# Designing a minibinder against methylmalonyl-CoA epimerase

The target is a bacterial methylmalonyl-CoA epimerase.

Target sequence: MFGRIDHIGVAVEDIDAAIELYRDGFGMELAHRETVESQGVEAVLLDVGDGHVELLAPLGPDTPVGKYLAKNGTGLHHVAYAVDDIDSALEKIAAAGIQLIDSEPRVGIRDSRVAFLHPRSTGGVLTEIVEPAGGH

Starting binder sequence: SRPMTKQDEEIREKLKAYFRELLKENGLSKDDYAFWAYINENNNLTVQAWDDYMFEIIKVTLRYGSTYEDYKKAFKEKFEEYLRYLRQ

Predicted complex (target, then binder):
Amino acid sequence: MFGRIDHIGVAVEDIDAAIELYRDGFGMELAHRETVESQGVEAVLLDVGDGHVELLAPLGPDTPVGKYLAKNGTGLHHVAYAVDDIDSALEKIAAAGIQLIDSEPRVGIRDSRVAFLHPRSTGGVLTEIVEPAGGH
Amino acid sequence: SRPMTKQDEEIREKLKAYFRELLKENGLSKDDYAFWAYINENNNLTVQAWDDYMFEIIKVTLRYGSTYEDYKKAFKEKFEEYLRYLRQ
């Protein structure tokens, strides 16, 4: 089902300060920067081997990541696993009794298809399933 | 997408206050929920609510020209669905 860890998501208050730490401090290459209005976030991908660190900054305090930051501070927000076919994966996950946050995929960064699993069913870890956009 | 109009902003602010009242009336804390509004790709106002686990509990998009009362009715119906989910 899962091919690899696609990324870890890190909630941050200041995206530019976080980029300075990961790119300039840790030497990770900045691969992508995008605003996802429908999720109320700005997201940055930094390359780590064949996966990524995804930095998430809220577009405002009254957004999901903004609320997360208010309660927890900066830190690890979620893990994402890559799948070849997200619709098939979601069917298997639901059949296994794992609670979905998203019953249908939504659009993610770099035109991916993503769905979140509820932490109640994943041992307390907010978990994302991602089908990366195919090459053309 | 188009910028938010004064009417869009008024709907957003009134619905945000209404959502906080709905939460309070049902023993839910506003600190556990997010409220967002944006103009979607079809130039319509979308209003959303989530919990802090990215669970989208409400999503309402109505066509341009819809009133606050139209949004309030649709928003309340979605909130009542969420309450039924919580009480299972």
């Amino acid at each position: 089902m899962f091919g690899r860890i696609d990324h870890i998501g890190v909630a941050v208050e200041d995206i530019d300060a976080a980029i300075e730490l990961y790119r300039d401090g840790f030497g990770m290459e900045l691969a992508h920067r995008e605003t996802v209005e429908s999720q109320g976030v700005e997201a940055v991908l930094l390359d780590v081997g064949d996966g990524h660190v995804e930095l998430l900054a809220p577009l405002g305090p009254d957004t999901p990541v903004g609320k997360y930051l208010a309660k927890n501070g900066t830190g690890l927000h979620h893990v994402a696993y890559a799948v070849d076919d997200i619709d098939s994966a979601l069917e298997k996950i639901a059949a296994a009794g794992i609670q979905l946050i998203d019953s249908e995929p939504r659009v993610g960064i770099r035109d991916s298809r993503v769905a979140f699993l509820h932490p109640r069913s994943t041992g307390g870890v907010l978990t994302e399933i991602v089908e990366p956009a195919g090459g053309h | 997408s188009r910028p938010m109009t004064k009417q869009d902003e008024e709907i957003r602010e009134k619905l945000k206050a209404y959502f906080r009242e709905l939460l309070k009336e049902n023993g839910l804390s506003k600190d556990d929920y997010a409220f967002w509004a944006y103009i979607n790709e079809n130039n319509n106002l979308t209003v959303q609510a989530w919990d802090d686990y990215m669970f989208e509990i409400i999503k309402v998009t109505l066509r341009y020209g819809s009133t606050y009362e139209d949004y309030k009715k649709a928003f309340k119906e979605k909130f009542e669905e969420y309450l039924r989910y919580l009480r299972q």

All structures and binding effects described here are predicted by computation, and none has been measured in a laboratory.

## The binder's strands

Q: W36, on the binder's first strand, hydrogen-bonds to the backbone of target E37 and rests against target G40, L59 and T63. What does W36Q do?

A: Predicted affinity decreases sharply, and the starting design stays. The variant has no reliable placement on the target. Glutamine can donate a hydrogen bond, but it probably cannot replace the broad surface of the indole ring.

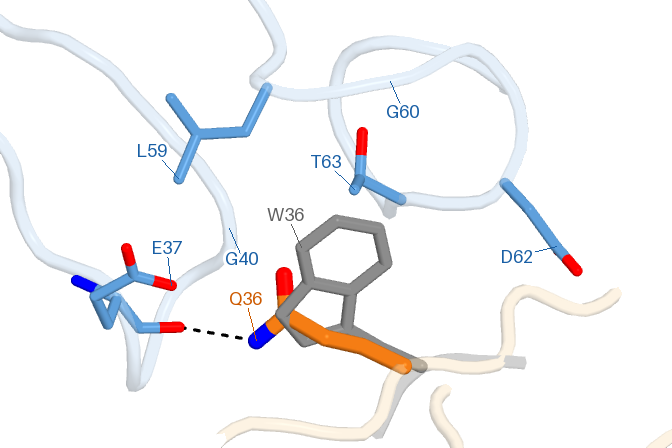
W36Q is shown with target E37, G40, L59 and T63, with the old side chain in gray, the new one in orange and target residues in blue. Dashes in these pictures mark polar contacts in a single prediction; the text counts only contacts that most of the models share.

Q: On the second strand, binder Q48 hydrogen-bonds to the backbone of target S38. How does Q48K fare?

A: It is strongly favored by the calculation and is carried forward. Lysine makes the same bond. Elsewhere, target D62 gains packing from binder K16 and a salt bridge with binder R20, while hydrogen bonds from binder M54 to target R106 and binder Y85 to target Q99 disappear. The binder may settle differently, but the local contact does not explain the gain.

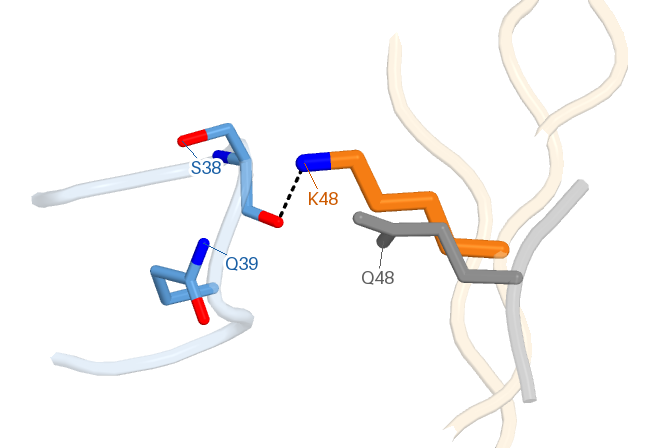
Q48K is shown beside target S38 and Q39.

Q: Binder W50, also on the second strand, lies against target Q39 and P64. What happens with W50Y?

A: It underperforms the best design so far by a wide margin in silico. Tyrosine still meets P64 but loses Q39, and binder K48 loses its bond to target S38. The smaller ring probably covers too little of this surface.

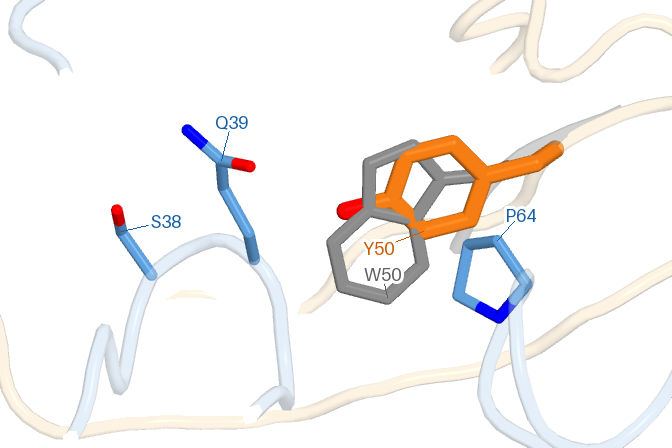
W50Y is shown with target S38, Q39 and P64.

## Around target D62, T63 and P64

Q: Binder A34, on the first strand, sits against target T63 and P64. What is the effect of A34I?

A: The swap is computed to be highly unfavorable. Isoleucine reaches target D62 and K67 as well, but binder K16 loses its packing on D62, binder R20 its salt bridge, and binder K30 its backbone hydrogen bond to K67. The added bulk seems to push neighboring parts of the interface apart.

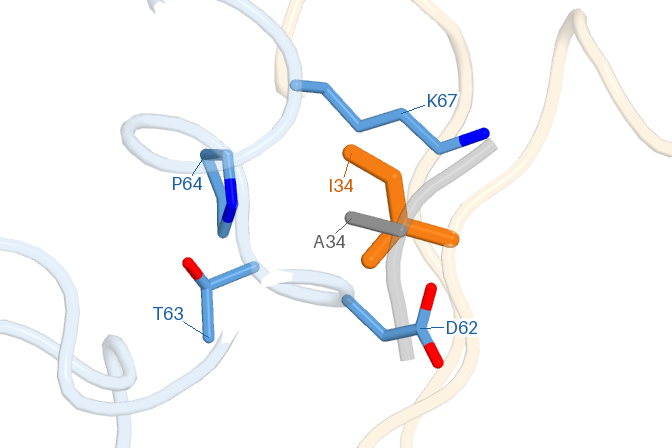
A34I is shown among target D62, T63, P64 and K67.

Q: A34S adds a hydroxyl to the methyl group that faces target T63 and P64. How does it compare?

A: Predicted affinity is about the same, so alanine stays. Serine touches the same residues and is presumably small enough to fit the same space.

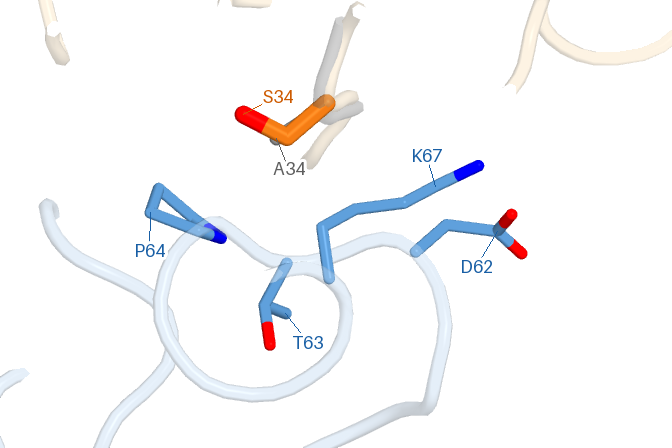
A34S is shown among target D62, T63, P64 and K67.

Q: What if that alanine beside target T63 and P64 becomes a long, positively charged residue, as in A34R?

A: This is expected to hurt binding severely. The calculation finds no convincing bound arrangement. Although the acidic target D62 is nearby, there is probably too little room for arginine.

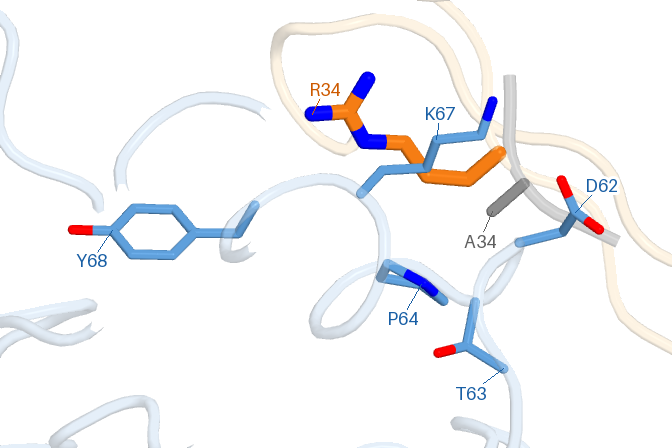
A34R is shown with target D62, T63, P64, K67 and Y68.

Q: Next along the strand, binder F35 shares a backbone-to-backbone hydrogen bond with target D62. What does F35K do?

A: Predicted affinity decreases, and phenylalanine stays. The backbone bond survives, but binder R20 loses its salt bridge to D62, and the backbone of binder Y33 loses its bond to target K67. The ring may help position these parts of the binder, even though its own residue meets the target through the backbone.

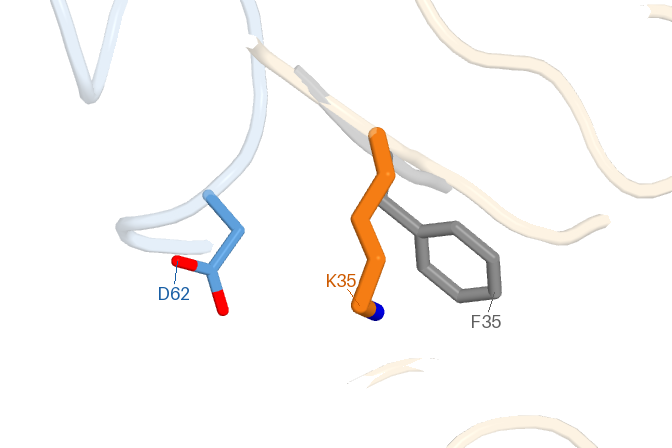
F35K is shown next to target D62.

Q: A34V puts a short, branched side chain where alanine meets target T63 and P64. How does this variant fare?

A: It is strongly disfavored by the calculation, and no dependable complex emerges. Since serine is tolerated and valine, isoleucine and arginine are not, the likely constraint at position 34 is size.

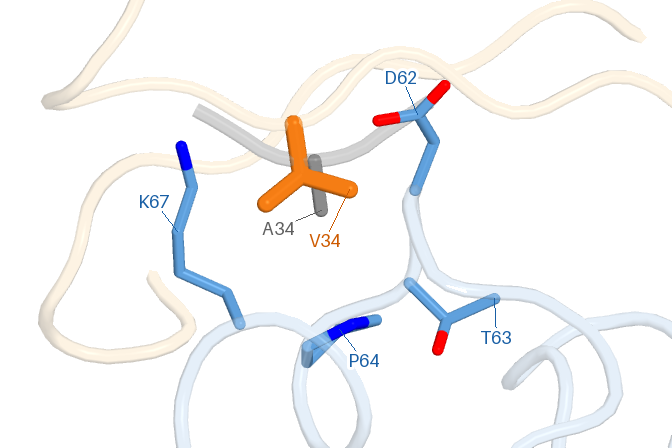
A34V is shown among target D62, T63, P64 and K67.

Q: Binder K16, on the first helix, leans on target D62 and forms a salt bridge with it. What follows from K16L?

A: Predicted affinity increases, and L16 joins K48 in the best design so far. Leucine still lies against D62, without the salt bridge. That bridge may be dispensable because binder R20 also pairs with D62, and leucine, which suits helices, is easier to bury than a charged lysine.

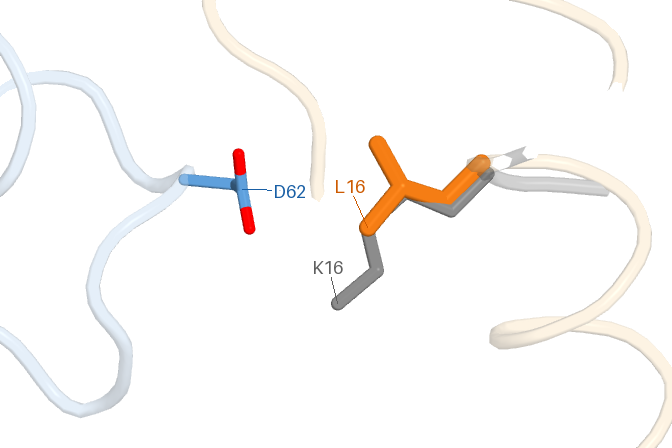
K16L is shown next to target D62.

## The strands facing target E37–G40 and L59–P64

Q: W50D replaces the binder ring that covers target Q39 and P64 with a short acidic side chain. What is the result?

A: The swap is computed to be very unfavorable. Aspartate only grazes P64. Binder W36 shifts from target L59 toward S38, Q39 and P64, while binder L16 loses its contact with target D62 and binder Y33 its bond to target K67. Together with W50Y, this suggests that the site needs a large ring.

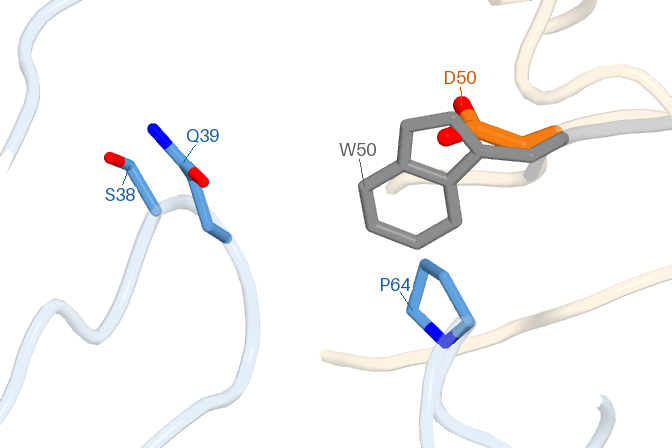
W50D is shown with target S38, Q39 and P64.

Q: Binder W36 bonds to the backbone of target E37 and covers target G40, L59 and T63. How does the flexible, hydrophobic side chain of W36M do here?

A: It greatly underperforms in silico. Methionine touches target S38, G40 and T63 but loses L59 and the hydrogen bond. Binder L16 also parts from target D62, and binder Y33 loses its bond to target K67. With glutamine disfavored too, the site probably needs tryptophan's combination of a flat surface and a hydrogen-bond donor.

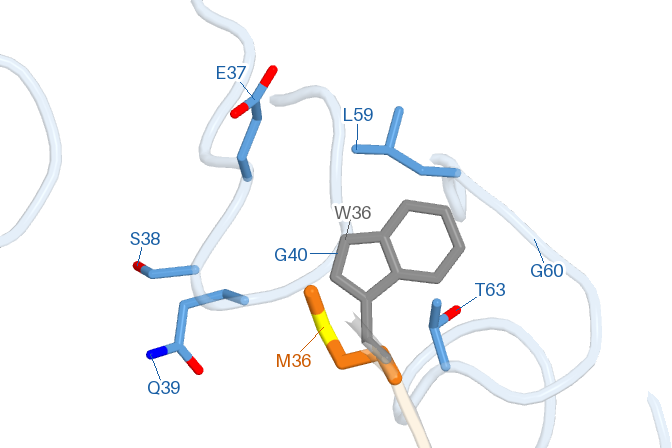
W36M is shown with target E37, S38, G40, L59 and T63.

## The loops flanking the strands

Q: Binder Y33, just before the first strand, uses its backbone to hydrogen-bond to target K67. What does Y33D do?

A: Predicted affinity falls steeply, and tyrosine stays. The variant cannot be placed on the target with confidence. Aspartate has the same backbone, so that bond alone does not explain the result. The ring may support the shape of the loop.

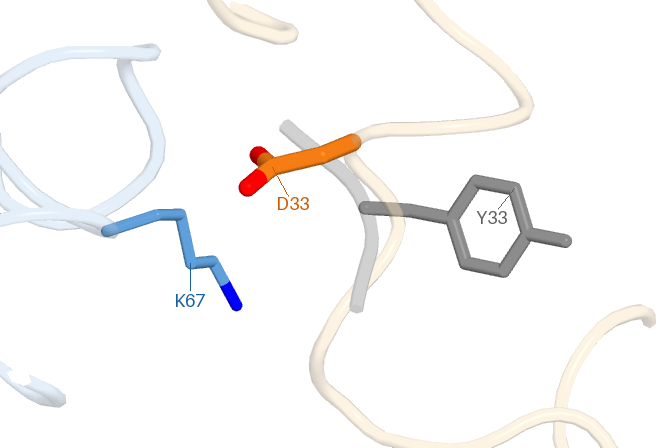
Y33D is shown near target K67, with the variant laid onto the earlier design's pose.

Q: Binder F55, in the loop after the second strand, contacts target I101 and H118. What happens with F55K?

A: The swap is expected to help, and it is carried forward with L16 and K48. Lysine only brushes I101, but neighboring binder M54 gains a backbone hydrogen bond to target R106 and packing against target F116. Removing the ring may let the loop seat M54 more closely.

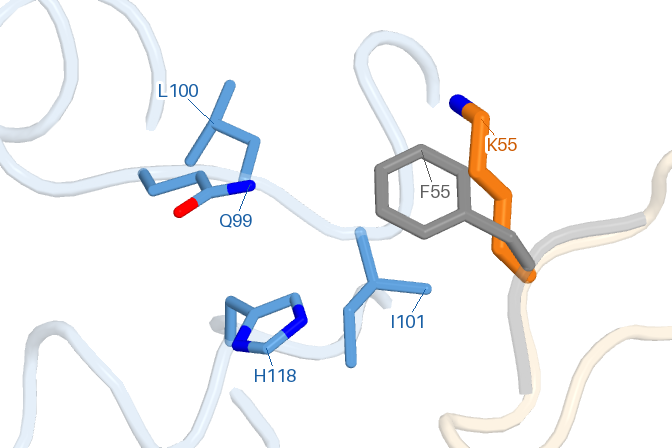
F55K is shown with target Q99, L100, I101 and H118.

## Polar positions in and around the interface

Q: Binder K48 hydrogen-bonds to the backbone of target S38. How does K48Y compare?

A: It is disfavored by the calculation. Tyrosine makes only marginal contact with S38, and the bond is gone. Its rigid ring may fit poorly beside this target loop.

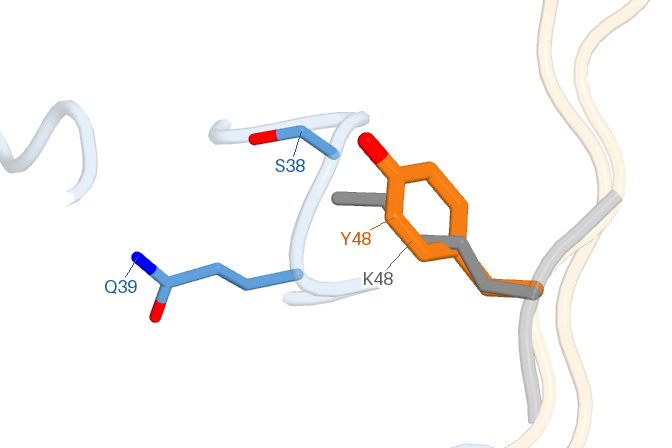
K48Y is shown beside target S38 and Q39.

Q: K48T replaces the same lysine, bonded to target S38, with a short polar residue. What is the effect?

A: Predicted affinity is essentially unchanged, and lysine stays. Threonine hardly reaches S38, while binder K55 gains a hydrogen bond to the backbone of target I101, which may compensate. Neither the S38 bond nor a positive charge at position 48 appears essential in this design.

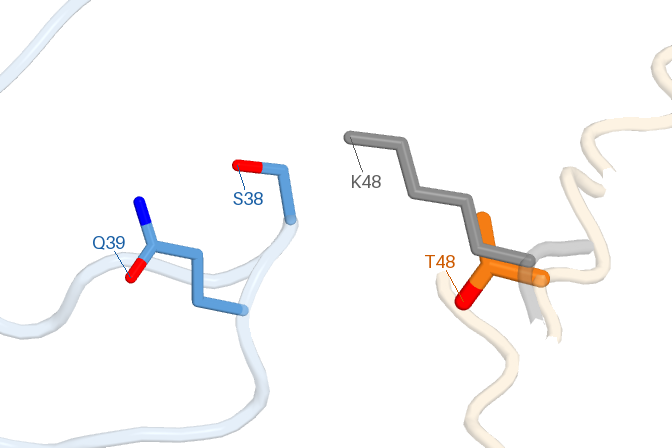
K48T is shown beside target S38 and Q39.

Q: Binder R20, on the first helix, forms a salt bridge with target D62 and lies near the like charge of target K67. What does R20K change?

A: The swap is computed to be neutral, and arginine stays. Lysine keeps the salt bridge and is no longer close to K67. Either positive side chain seems an adequate partner for D62.

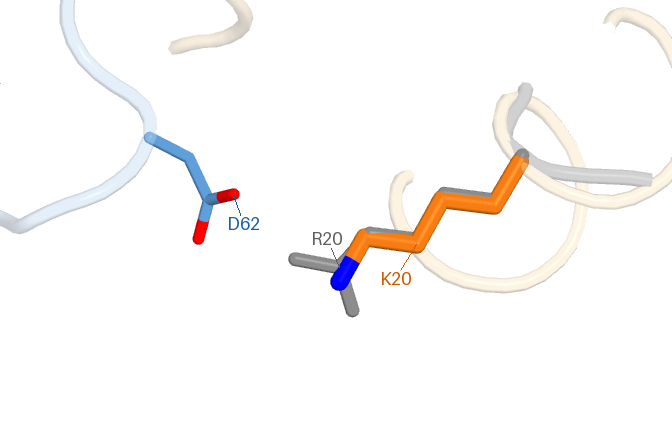
R20K is shown next to target D62.

Q: Binder N42, in the loop between the strands, has no consistent contact with the target. What happens with N42R?

A: Predicted affinity decreases greatly, and asparagine stays. No trustworthy bound arrangement is found, and the contacts offer no explanation. One possibility is that asparagine supports the turn that aligns the strands.

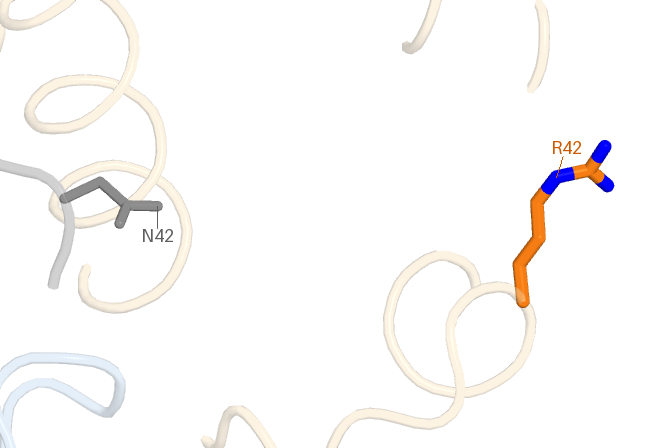
N42R is shown with the variant laid onto the earlier design's pose and no target residue close enough to draw.

Q: K48E reverses the charge of the binder lysine that bonds to the backbone of target S38. How does it fare?

A: It falls far behind the best design so far in silico. Glutamate scarcely contacts S38. Threonine loses the same bond without a penalty, so the negative charge is the likelier cause, perhaps through repulsion from backbone carbonyls or nearby target E37.

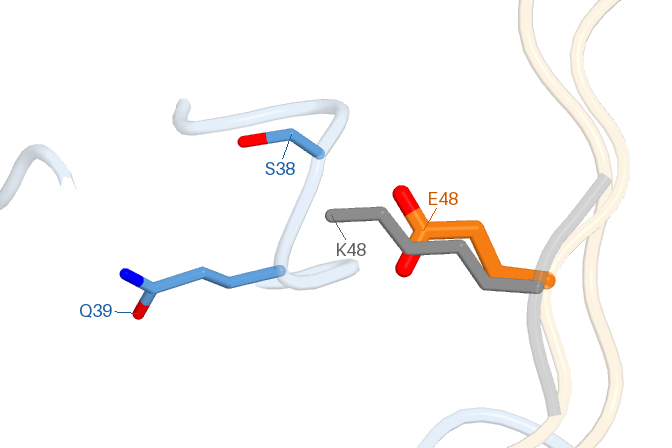
K48E is shown beside target S38 and Q39.

## The whole interface

The best design overall carries Q48K, K16L and F55K, and its predicted affinity is far higher than that of the starting design.

Final binder sequence: SRPMTKQDEEIREKLLAYFRELLKENGLSKDDYAFWAYINENNNLTVKAWDDYMKEIIKVTLRYGSTYEDYKKAFKEKFEEYLRYLRQ

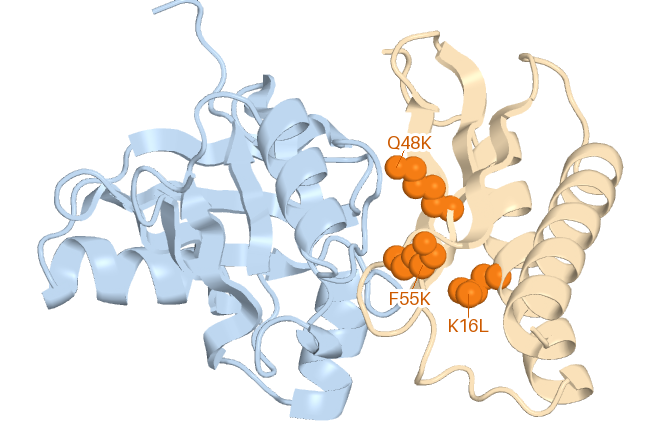
The whole final complex is shown with the target in pale blue, the binder in pale orange and the side chains that differ from the start as orange spheres.

## What this target wants from a binder

The predictions favor strands that present large rings alongside a very small residue. Binder W36 covers target G40, L59 and T63 and bonds to the backbone of E37, while binder W50 rests on target P64. Every replacement tried for either tryptophan is strongly disfavored. Binder position 34, against target T63 and P64, accepts alanine or serine.

Around target D62, the calculation favors leucine at binder position 16 and accepts arginine or lysine at 20 as the salt-bridge partner. It also prefers binder Y33 and F35 to the charged replacements tried, probably for structural support. At binder position 48, lysine is much preferred to glutamine, and threonine does about as well as lysine. At 55, lysine is preferred to phenylalanine, possibly because it helps binder M54 meet target R106 and F116. In the final model, binder D32 and D52 also pair with target K71, and binder Y53 lies against target H118 and P119, though no swap tests these positions.

The predictions argue against smaller side chains at binder positions 36 and 50, branched or long ones at 34, and tyrosine or especially glutamate at 48. They also caution against assuming that a side chain is free to change because it has no steady contact with the target, as N42R shows.